The target is a bacterial RNA pyrophosphohydrolase.

Target sequence: MNNIEIMKNKLKMRRAVGIILIRDDGLVWTGKRKNGPGVRLDEKNLWQMPQGGIDDGEKPLEAAYRELEEETGTKSAKVLFEHESWFEYELPNELIGKVISGFKGQRQKWFLMKFTGNDSEFNLNKHTPEFDEWMWRDLSTMPNLVVDFKRPLYEKLVKEFTAEIRKNITI

Starting binder: MTEAERRFLKAAFRLADKQPDNGRALAALFQALLQAQKEGPEEYLRMLQRVQADPDFLEEFIEEMERQ

Predicted structure:
């Protein structure tokens, strides 16, 4: 193990939440990220589901509703399922210290939520914009649409949530 | 691991432990080593040796990163 690996192993994981927001037909809400510092993306790999950090003293569910509203503009959601495990990913070495200062990656608590509003509620410019487009998609398509280092995370999300989504389709 | 690398790590962790947010200090040191490694093995060795020869260099580098 070289010095860089030893240094990396001492860095912490950032605590975060992720939200799978489903429509009545089981499609999930996705946003196309604005290009930003620290992540090399091509056009097809800019999509993701809402996610963000947990503030000090904030419970994961509180963070999930806050991040959902900040990134999509809506609070019209009902929690269906909180996964019992945390999902982890690490940043590429090139991005450590540039994207998540002091962190080597994230531990994410994922929630399945049912959208209870109307599409007109989505407002990507209500707060500091994270996304410049949004679209309802089949969850199974997402591993090919996210930035490459998140692909294993999204493959695991597909595996872990597909059955739960099917249980909650209402049309 | 080389003796130069071992001495660097000992100094880096000692300095990082003195920082209120040692995660940022360690991330800055990680990025400095990664950059030196990209420039080549000679630059990597110089980075390791400079920290050992000049204890203020590492502290000054960490302080610069903390100012962001």
């Amino acid at each position: 193990m070289n010095n860089i690996e030893i240094m990396k192993n001492k860095l912490k994981m950032r605590r975060a939440v992720g939200i799978i927001l489903i429509r009545d037909d089981g499609l999930v809400w996705t946003g196309k990220r604005k290009n930003g510092p620290g992540v090399r993306l091509d056009e097809k790999n800019l999509w993701q589901m809402p996610q963000g950090g947990i503030d000090d003293g904030e419970k994961p569910l509180e963070a999930a509703y806050r991040e959902l509203e900040e990134e999509t503009g809506t609070k019209s959601a009902k929690v269906l399922f909180e996964h019992e495990s945390w999902f982890e990913y690490e940043l590429p070495n090139e991005l450590i210290g540039k994207v998540i200062s002091g962190f080597k990656g994230q531990r994410q608590k994922w929630f399945l939520m049912k959208f209870t509003g109307n599409d007109s509620e989505f407002n990507l410019n209500k707060h500091t914009p994270e996304f410049d487009e949004w679209m309802w998609r089949d969850l199974s398509t997402m591993p090919n649409l996210v930035v490459d280092f998140k692909r294993p995370l999204y493959e695991k999300l597909v595996k872990e949530f597909t059955a739960e989504i099917r249980k909650n389709i209402t049309i | 691991m080389t003796e130069a690398e071992r001495r660097f790590l000992k100094a880096a962790f000692r300095l990082a432990d003195k920082q209120p947010d040692n995660g940022r200090a360690l991330a800055a040191l990680f990025q400095a080593l990664l950059q030196a490694q990209k420039e080549g093995p000679e630059e990597y060795l110089r980075m390791l040796q400079r920290v050992q020869a000049d204890p203020d260099f590492l502290e000054e580098f960490i302080e610069e990163m903390e100012r962001q």

Every structure and binding outcome described here is a computational prediction, not a measurement.

Mutant Q31V, in binder helix 2, has lower predicted affinity than the starting design. The swap trades a polar amide for a short, branched hydrophobic group. Neither version docks in a reliable pose, so no contact can account for the drop. The starting design is the incumbent until a mutant beats it.

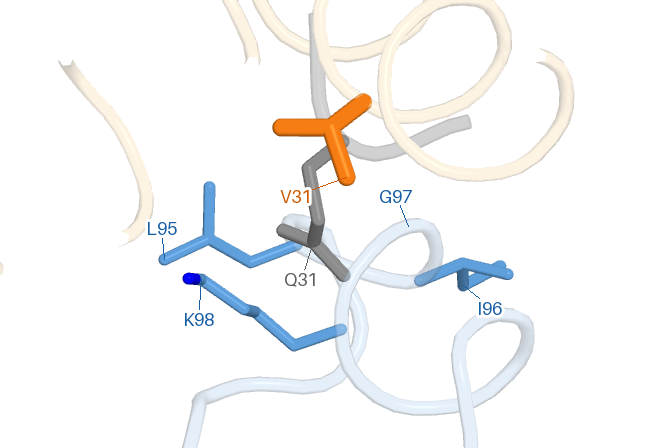
Q31V near target L95, I96, G97 and K98, with the old binder laid onto the new pose; close-ups show the old side chain gray, the new one orange and target residues blue. Dashes in these pictures mark polar contacts in a single prediction; some don't hold up in repeat predictions, and the text doesn't count them.

The model suggests that D17E, in helix 1, leaves affinity lower than before. The negative charge stays but reaches one carbon farther. The binder's placement remains uncertain, and the cause is unclear.

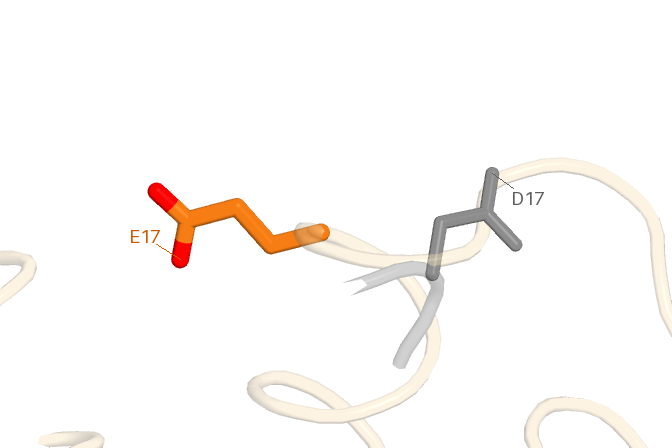
D17E, with the old binder laid onto the new pose and no target residue near enough to draw.

According to the prediction, L9Y binds about as well as the incumbent. An aromatic ring replaces an aliphatic side chain in helix 1 without settling the pose. The swap is not kept.

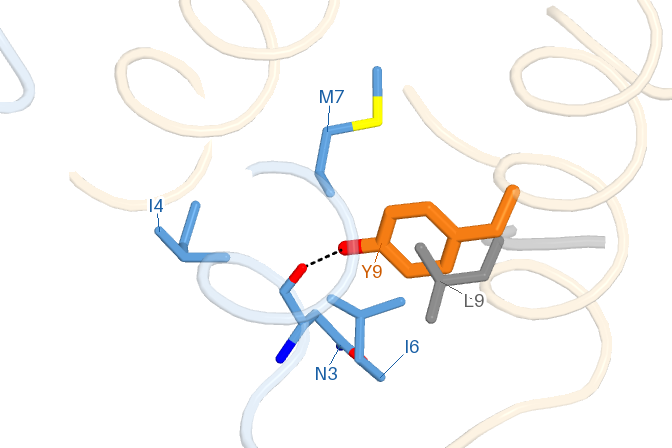
L9Y beside target N3, I4, I6 and M7.

With A27L in helix 2, computed affinity falls below the incumbent's. Leucine adds hydrophobic bulk where there was only a methyl group, but without a dependable pose, any crowding is conjecture.

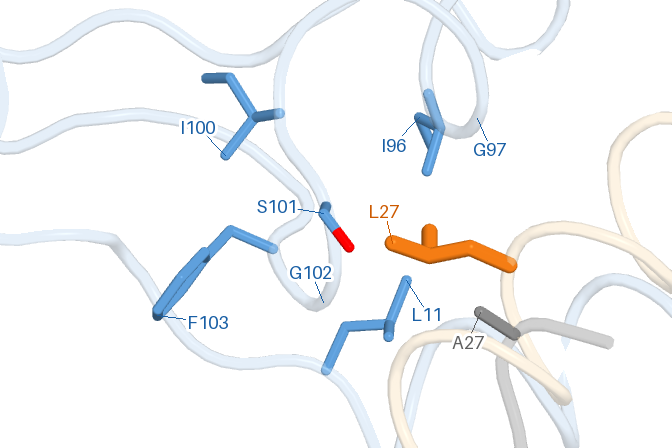
A27L among target L11, I96, G97 and I100 to F103.

The model suggests that G23M, also in helix 2, lowers affinity. A long, flexible side chain appears where there was none. The docking is still unresolved and offers no explanation.

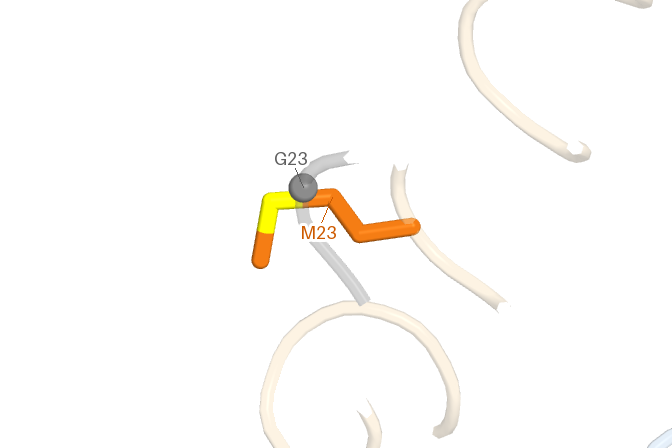
G23M, with the old binder laid onto the new pose and no target residue within drawing range.

Q31L is predicted to bind worse than the incumbent. Like valine, leucine removes this side chain's ability to hydrogen-bond and leaves the pose undetermined. The starting design stays.

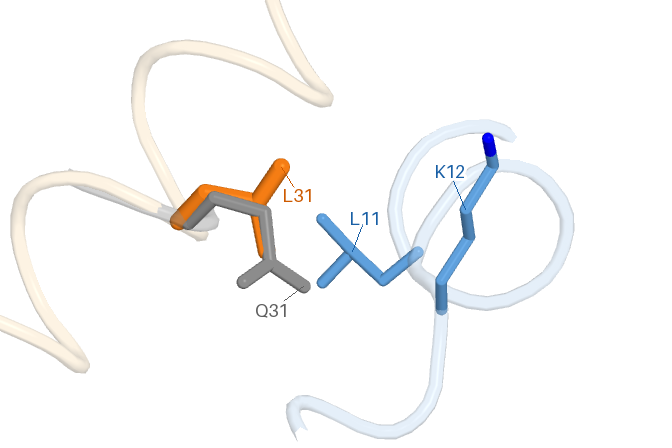
Q31L near target L11 and K12, with the old binder laid onto the new pose.

Mutant R14E, in helix 1, has far higher predicted affinity and becomes the incumbent. The binder now docks in a defined way, yet E14 holds no consistent contact with the target, so direct contacts do not explain the gain. The site includes target K8, K10 and K98, and reversing a positive charge may suit those lysines from a distance.

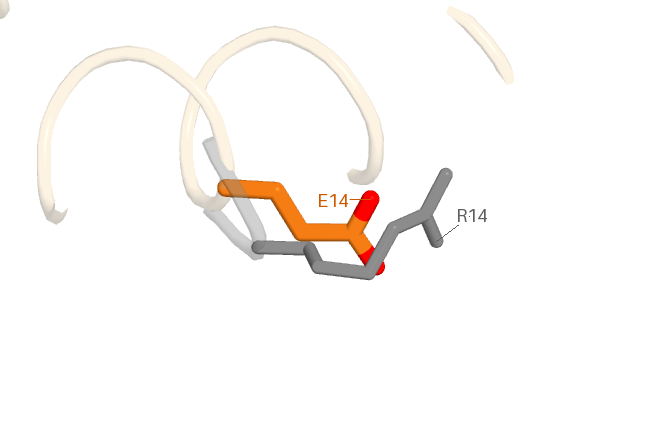
R14E, with no target residue close enough to show.

The model suggests that F30L, in helix 2, leaves affinity far lower. Binder F30 rests against target I4, M7, K8, L11, N93 and I96, spanning both parts of the site. Leucine retains only I4, M7 and I96. Elsewhere, binder A27 gains contact with target I96, while binder Q37 loses target I4. The smaller side chain apparently cannot cover the surface that the ring does.

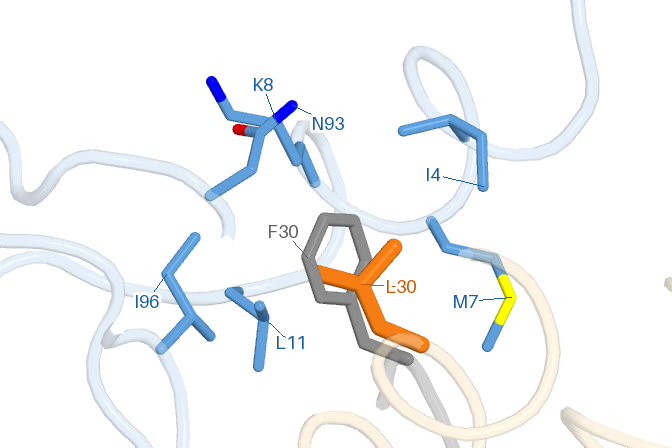
F30L amid target I4, M7, K8, L11, N93 and I96.

According to the prediction, L9M binds essentially no differently from the incumbent. Leucine and methionine both lie against target N3, I6 and M7, so hydrophobic chains of similar size seem interchangeable here. L9 is retained.

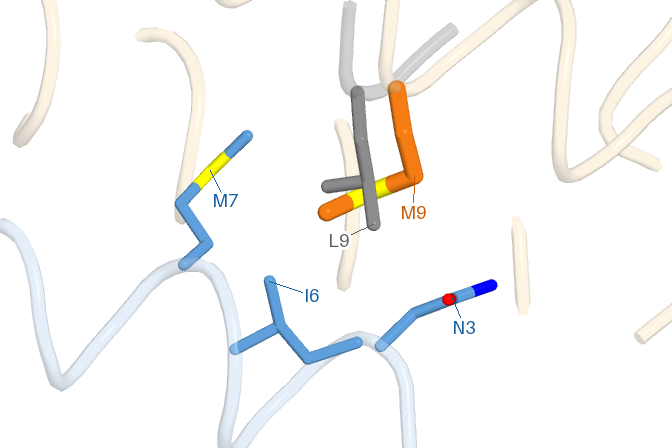
L9M next to target N3, I6 and M7.

For R24E, in helix 2, predicted affinity drops sharply. Binder R24 only grazes target S101 and G102, yet the mutant loses its defined pose. Such light contact does not explain so large an effect. This is the same charge reversal as R14E, so extra negative charge is evidently not helpful everywhere.

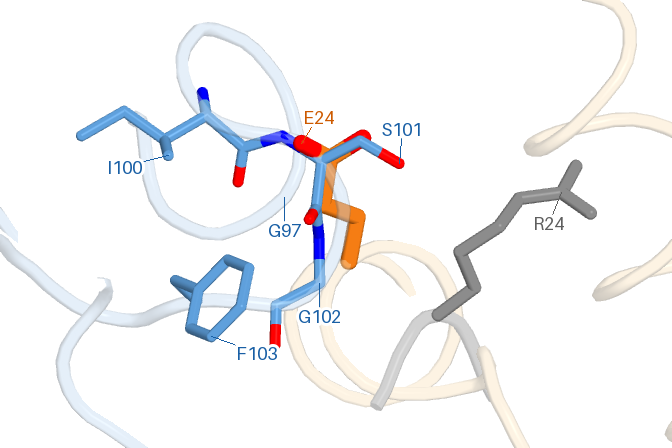
R24E laid onto the earlier pose, near target G97 and I100 to F103.

The model suggests that A12L, in helix 1, raises affinity greatly. Binder A12 just brushes target M7, and L12 has no persistent target contact, but its neighbors shift. Binder F13 gains target N3 and loses K10, binder A16 gains target M7 and K10, and binder L9 gives up target I6 and M7. The larger side chain may act by reseating helix 1. The incumbent is now R14E/A12L.

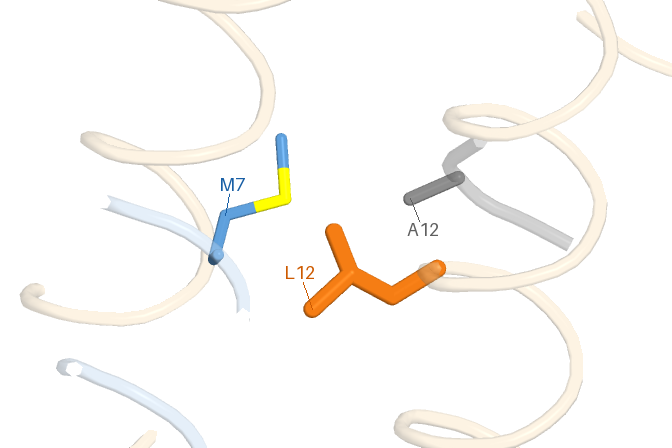
A12L beside target M7.

F30D is predicted to bind far worse than the incumbent. A short, charged side chain replaces the ring that meets target I4, M7, K8, L11, N93 and I96, and the docking becomes unreliable. Burying a carboxylate on this largely nonpolar patch is probably costly. Together with F30L, this points to a need for both size and hydrophobicity.

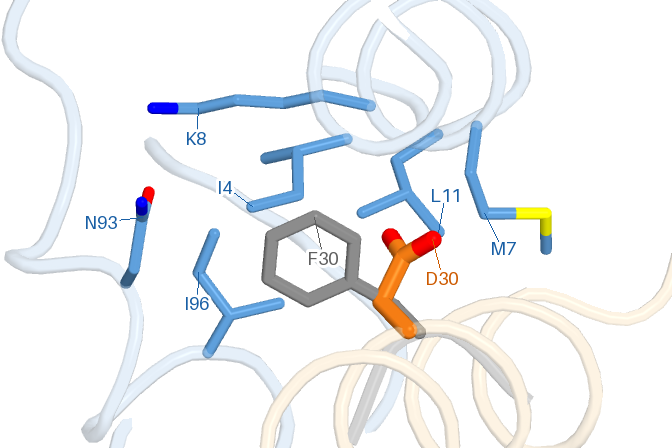
F30D laid onto the earlier pose, amid target I4, M7, K8, L11, N93 and I96.

Mutant L33W, in helix 2, shows a large fall in computed affinity. Leucine touches target N3, I4 and M7, whereas tryptophan misses M7. Binder L34 and Q37 also lose target I4, although binder F13 picks up target K10 and binder L26 picks up target L11. The bulky indole probably pries this end of helix 2 away from the target.

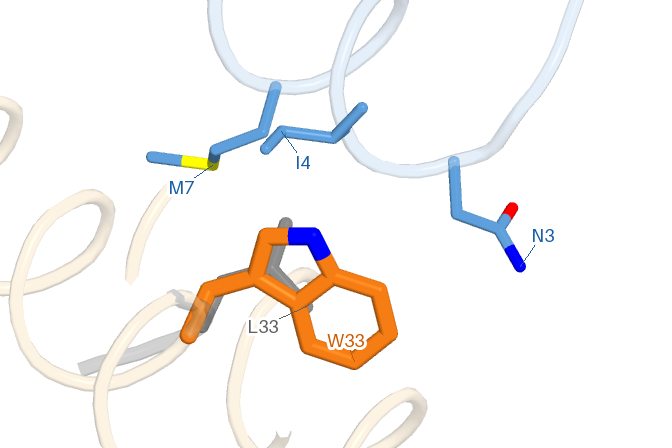
L33W against target N3, I4 and M7.

The model suggests that Q31R leaves affinity about where it was. Binder Q31 hydrogen-bonds to the backbone of target N93 and I96 and leans on K98. Arginine bonds to the backbone of E94 and I96 and lies along I96, G97 and K98. Binder F13 also gains target K10, and binder L26 gains target K10 and L11. Arginine's positive charge sits close to target K98, however, which may cancel the added packing. Q31 stays.

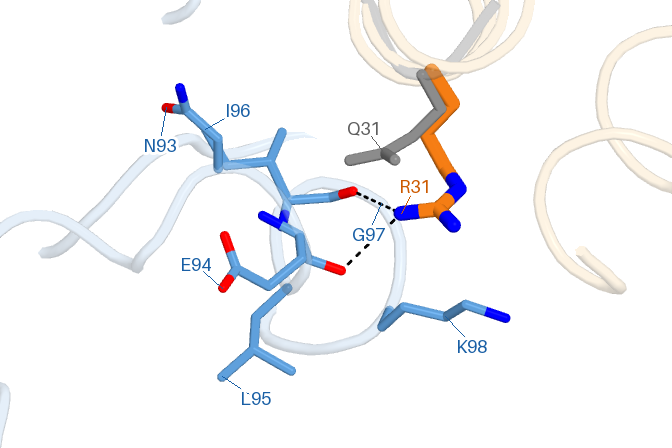
Q31R along target residues N93 to K98.

According to the prediction, A27I binds far worse than the incumbent. Binder A27 lightly touches target L11, I96, G97 and G102, and with isoleucine no trustworthy pose remains. Since leucine also did worse in the starting design, the likely reading is that this spot has room only for a small side chain.

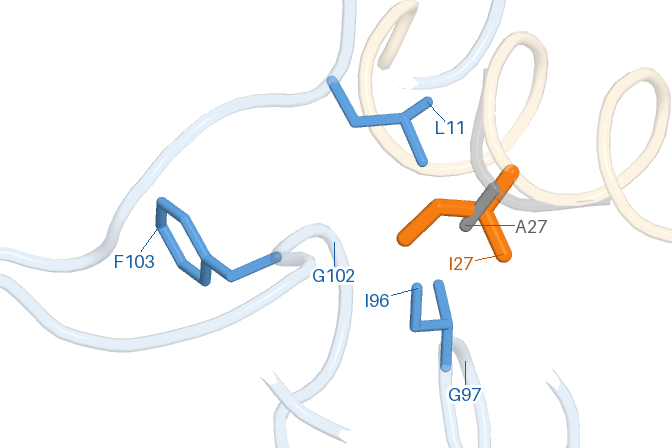
A27I among target L11, I96, G97, G102 and F103.

Q31L, now made on R14E/A12L, has much lower predicted affinity than the incumbent. Leucine cannot make glutamine's hydrogen bonds to the backbone of target N93 and I96, and the pose becomes uncertain. Valine and leucine both fare worse at this position while arginine holds level, which suggests that it needs a hydrogen-bond donor.

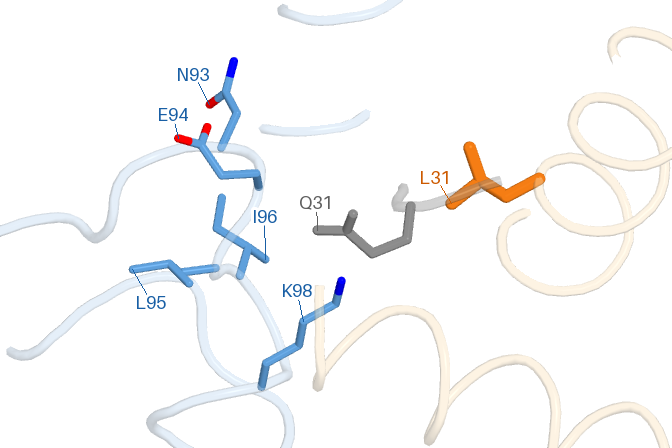
Q31L laid onto the earlier pose, near target N93, E94, L95, I96 and K98.

The model suggests that E43P, in helix 3, leaves affinity higher than before, and the swap is kept. Neither side chain has a stable contact with the target. Elsewhere, binder L12 gains target M7, and binder F13 and L26 gain target K10. Binder L29 loses target M7, and the salt bridge from binder D21 to target K12 disappears. Proline may stiffen the backbone and subtly adjust the helices, but the contacts do not establish a cause.

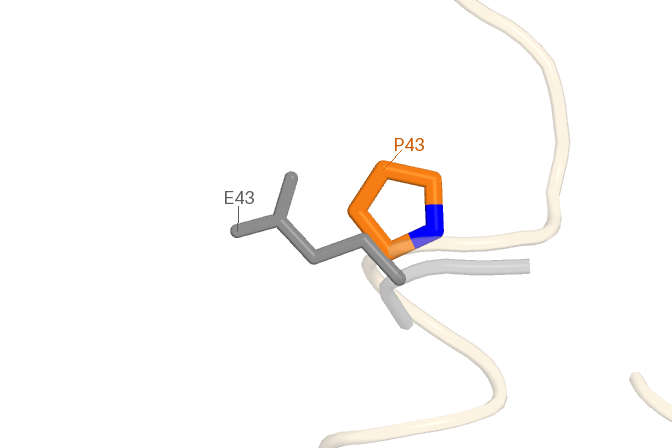
E43P, with no target residue near enough to draw.

The best design overall is A12L/R14E/E43P. Its predicted binding is far better than that of the starting design, and its interface is modelled with confidence.

Final binder: MTEAERRFLKALFELADKQPDNGRALAALFQALLQAQKEGPEPYLRMLQRVQADPDFLEEFIEEMERQ

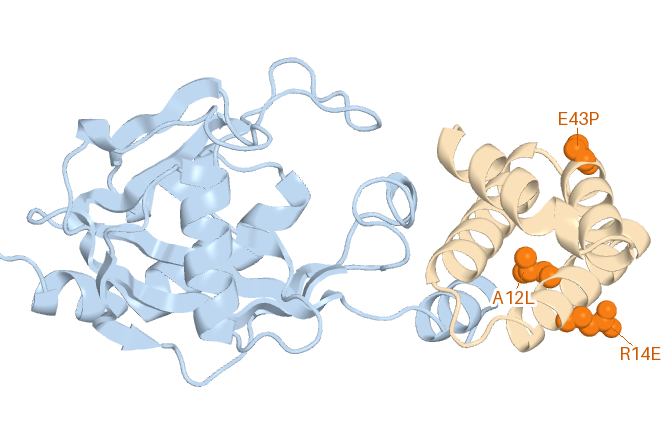
The whole final complex, with the target pale blue, the binder pale orange and the side chains that differ from the start as orange spheres.

Against this target, the predictions favor a hydrophobic face covering the helical stretch around I4 and M7 and reaching across to N93 and I96. Binder helix 2 supplies its center. Position 30 calls for a large nonpolar ring such as phenylalanine, position 33 for a moderate aliphatic chain such as leucine, and position 27 for something as small as alanine. Position 31 favors a donor, glutamine or arginine, that can reach the target backbone around I96. Binder L26 covers target K10 and L11, while binder L34 and Q37 meet target I4.

In helix 1, binder L12, F13 and A16 gather around target M7, and binder D17 forms a salt bridge with target K10. Binder L9 touches target N3, and methionine is tolerated at that position. At the binder's far end, the backbone of Q68 hydrogen-bonds to target K98. Several of these supporting residues are never varied, so their roles rest on the modelled structure alone.

The predictions also favor L12, E14 and P43, whose benefits appear largely indirect. They disfavor a smaller or charged side chain at 30, added bulk at 27 or 33, a purely hydrophobic side chain at 31, and glutamate in place of R24.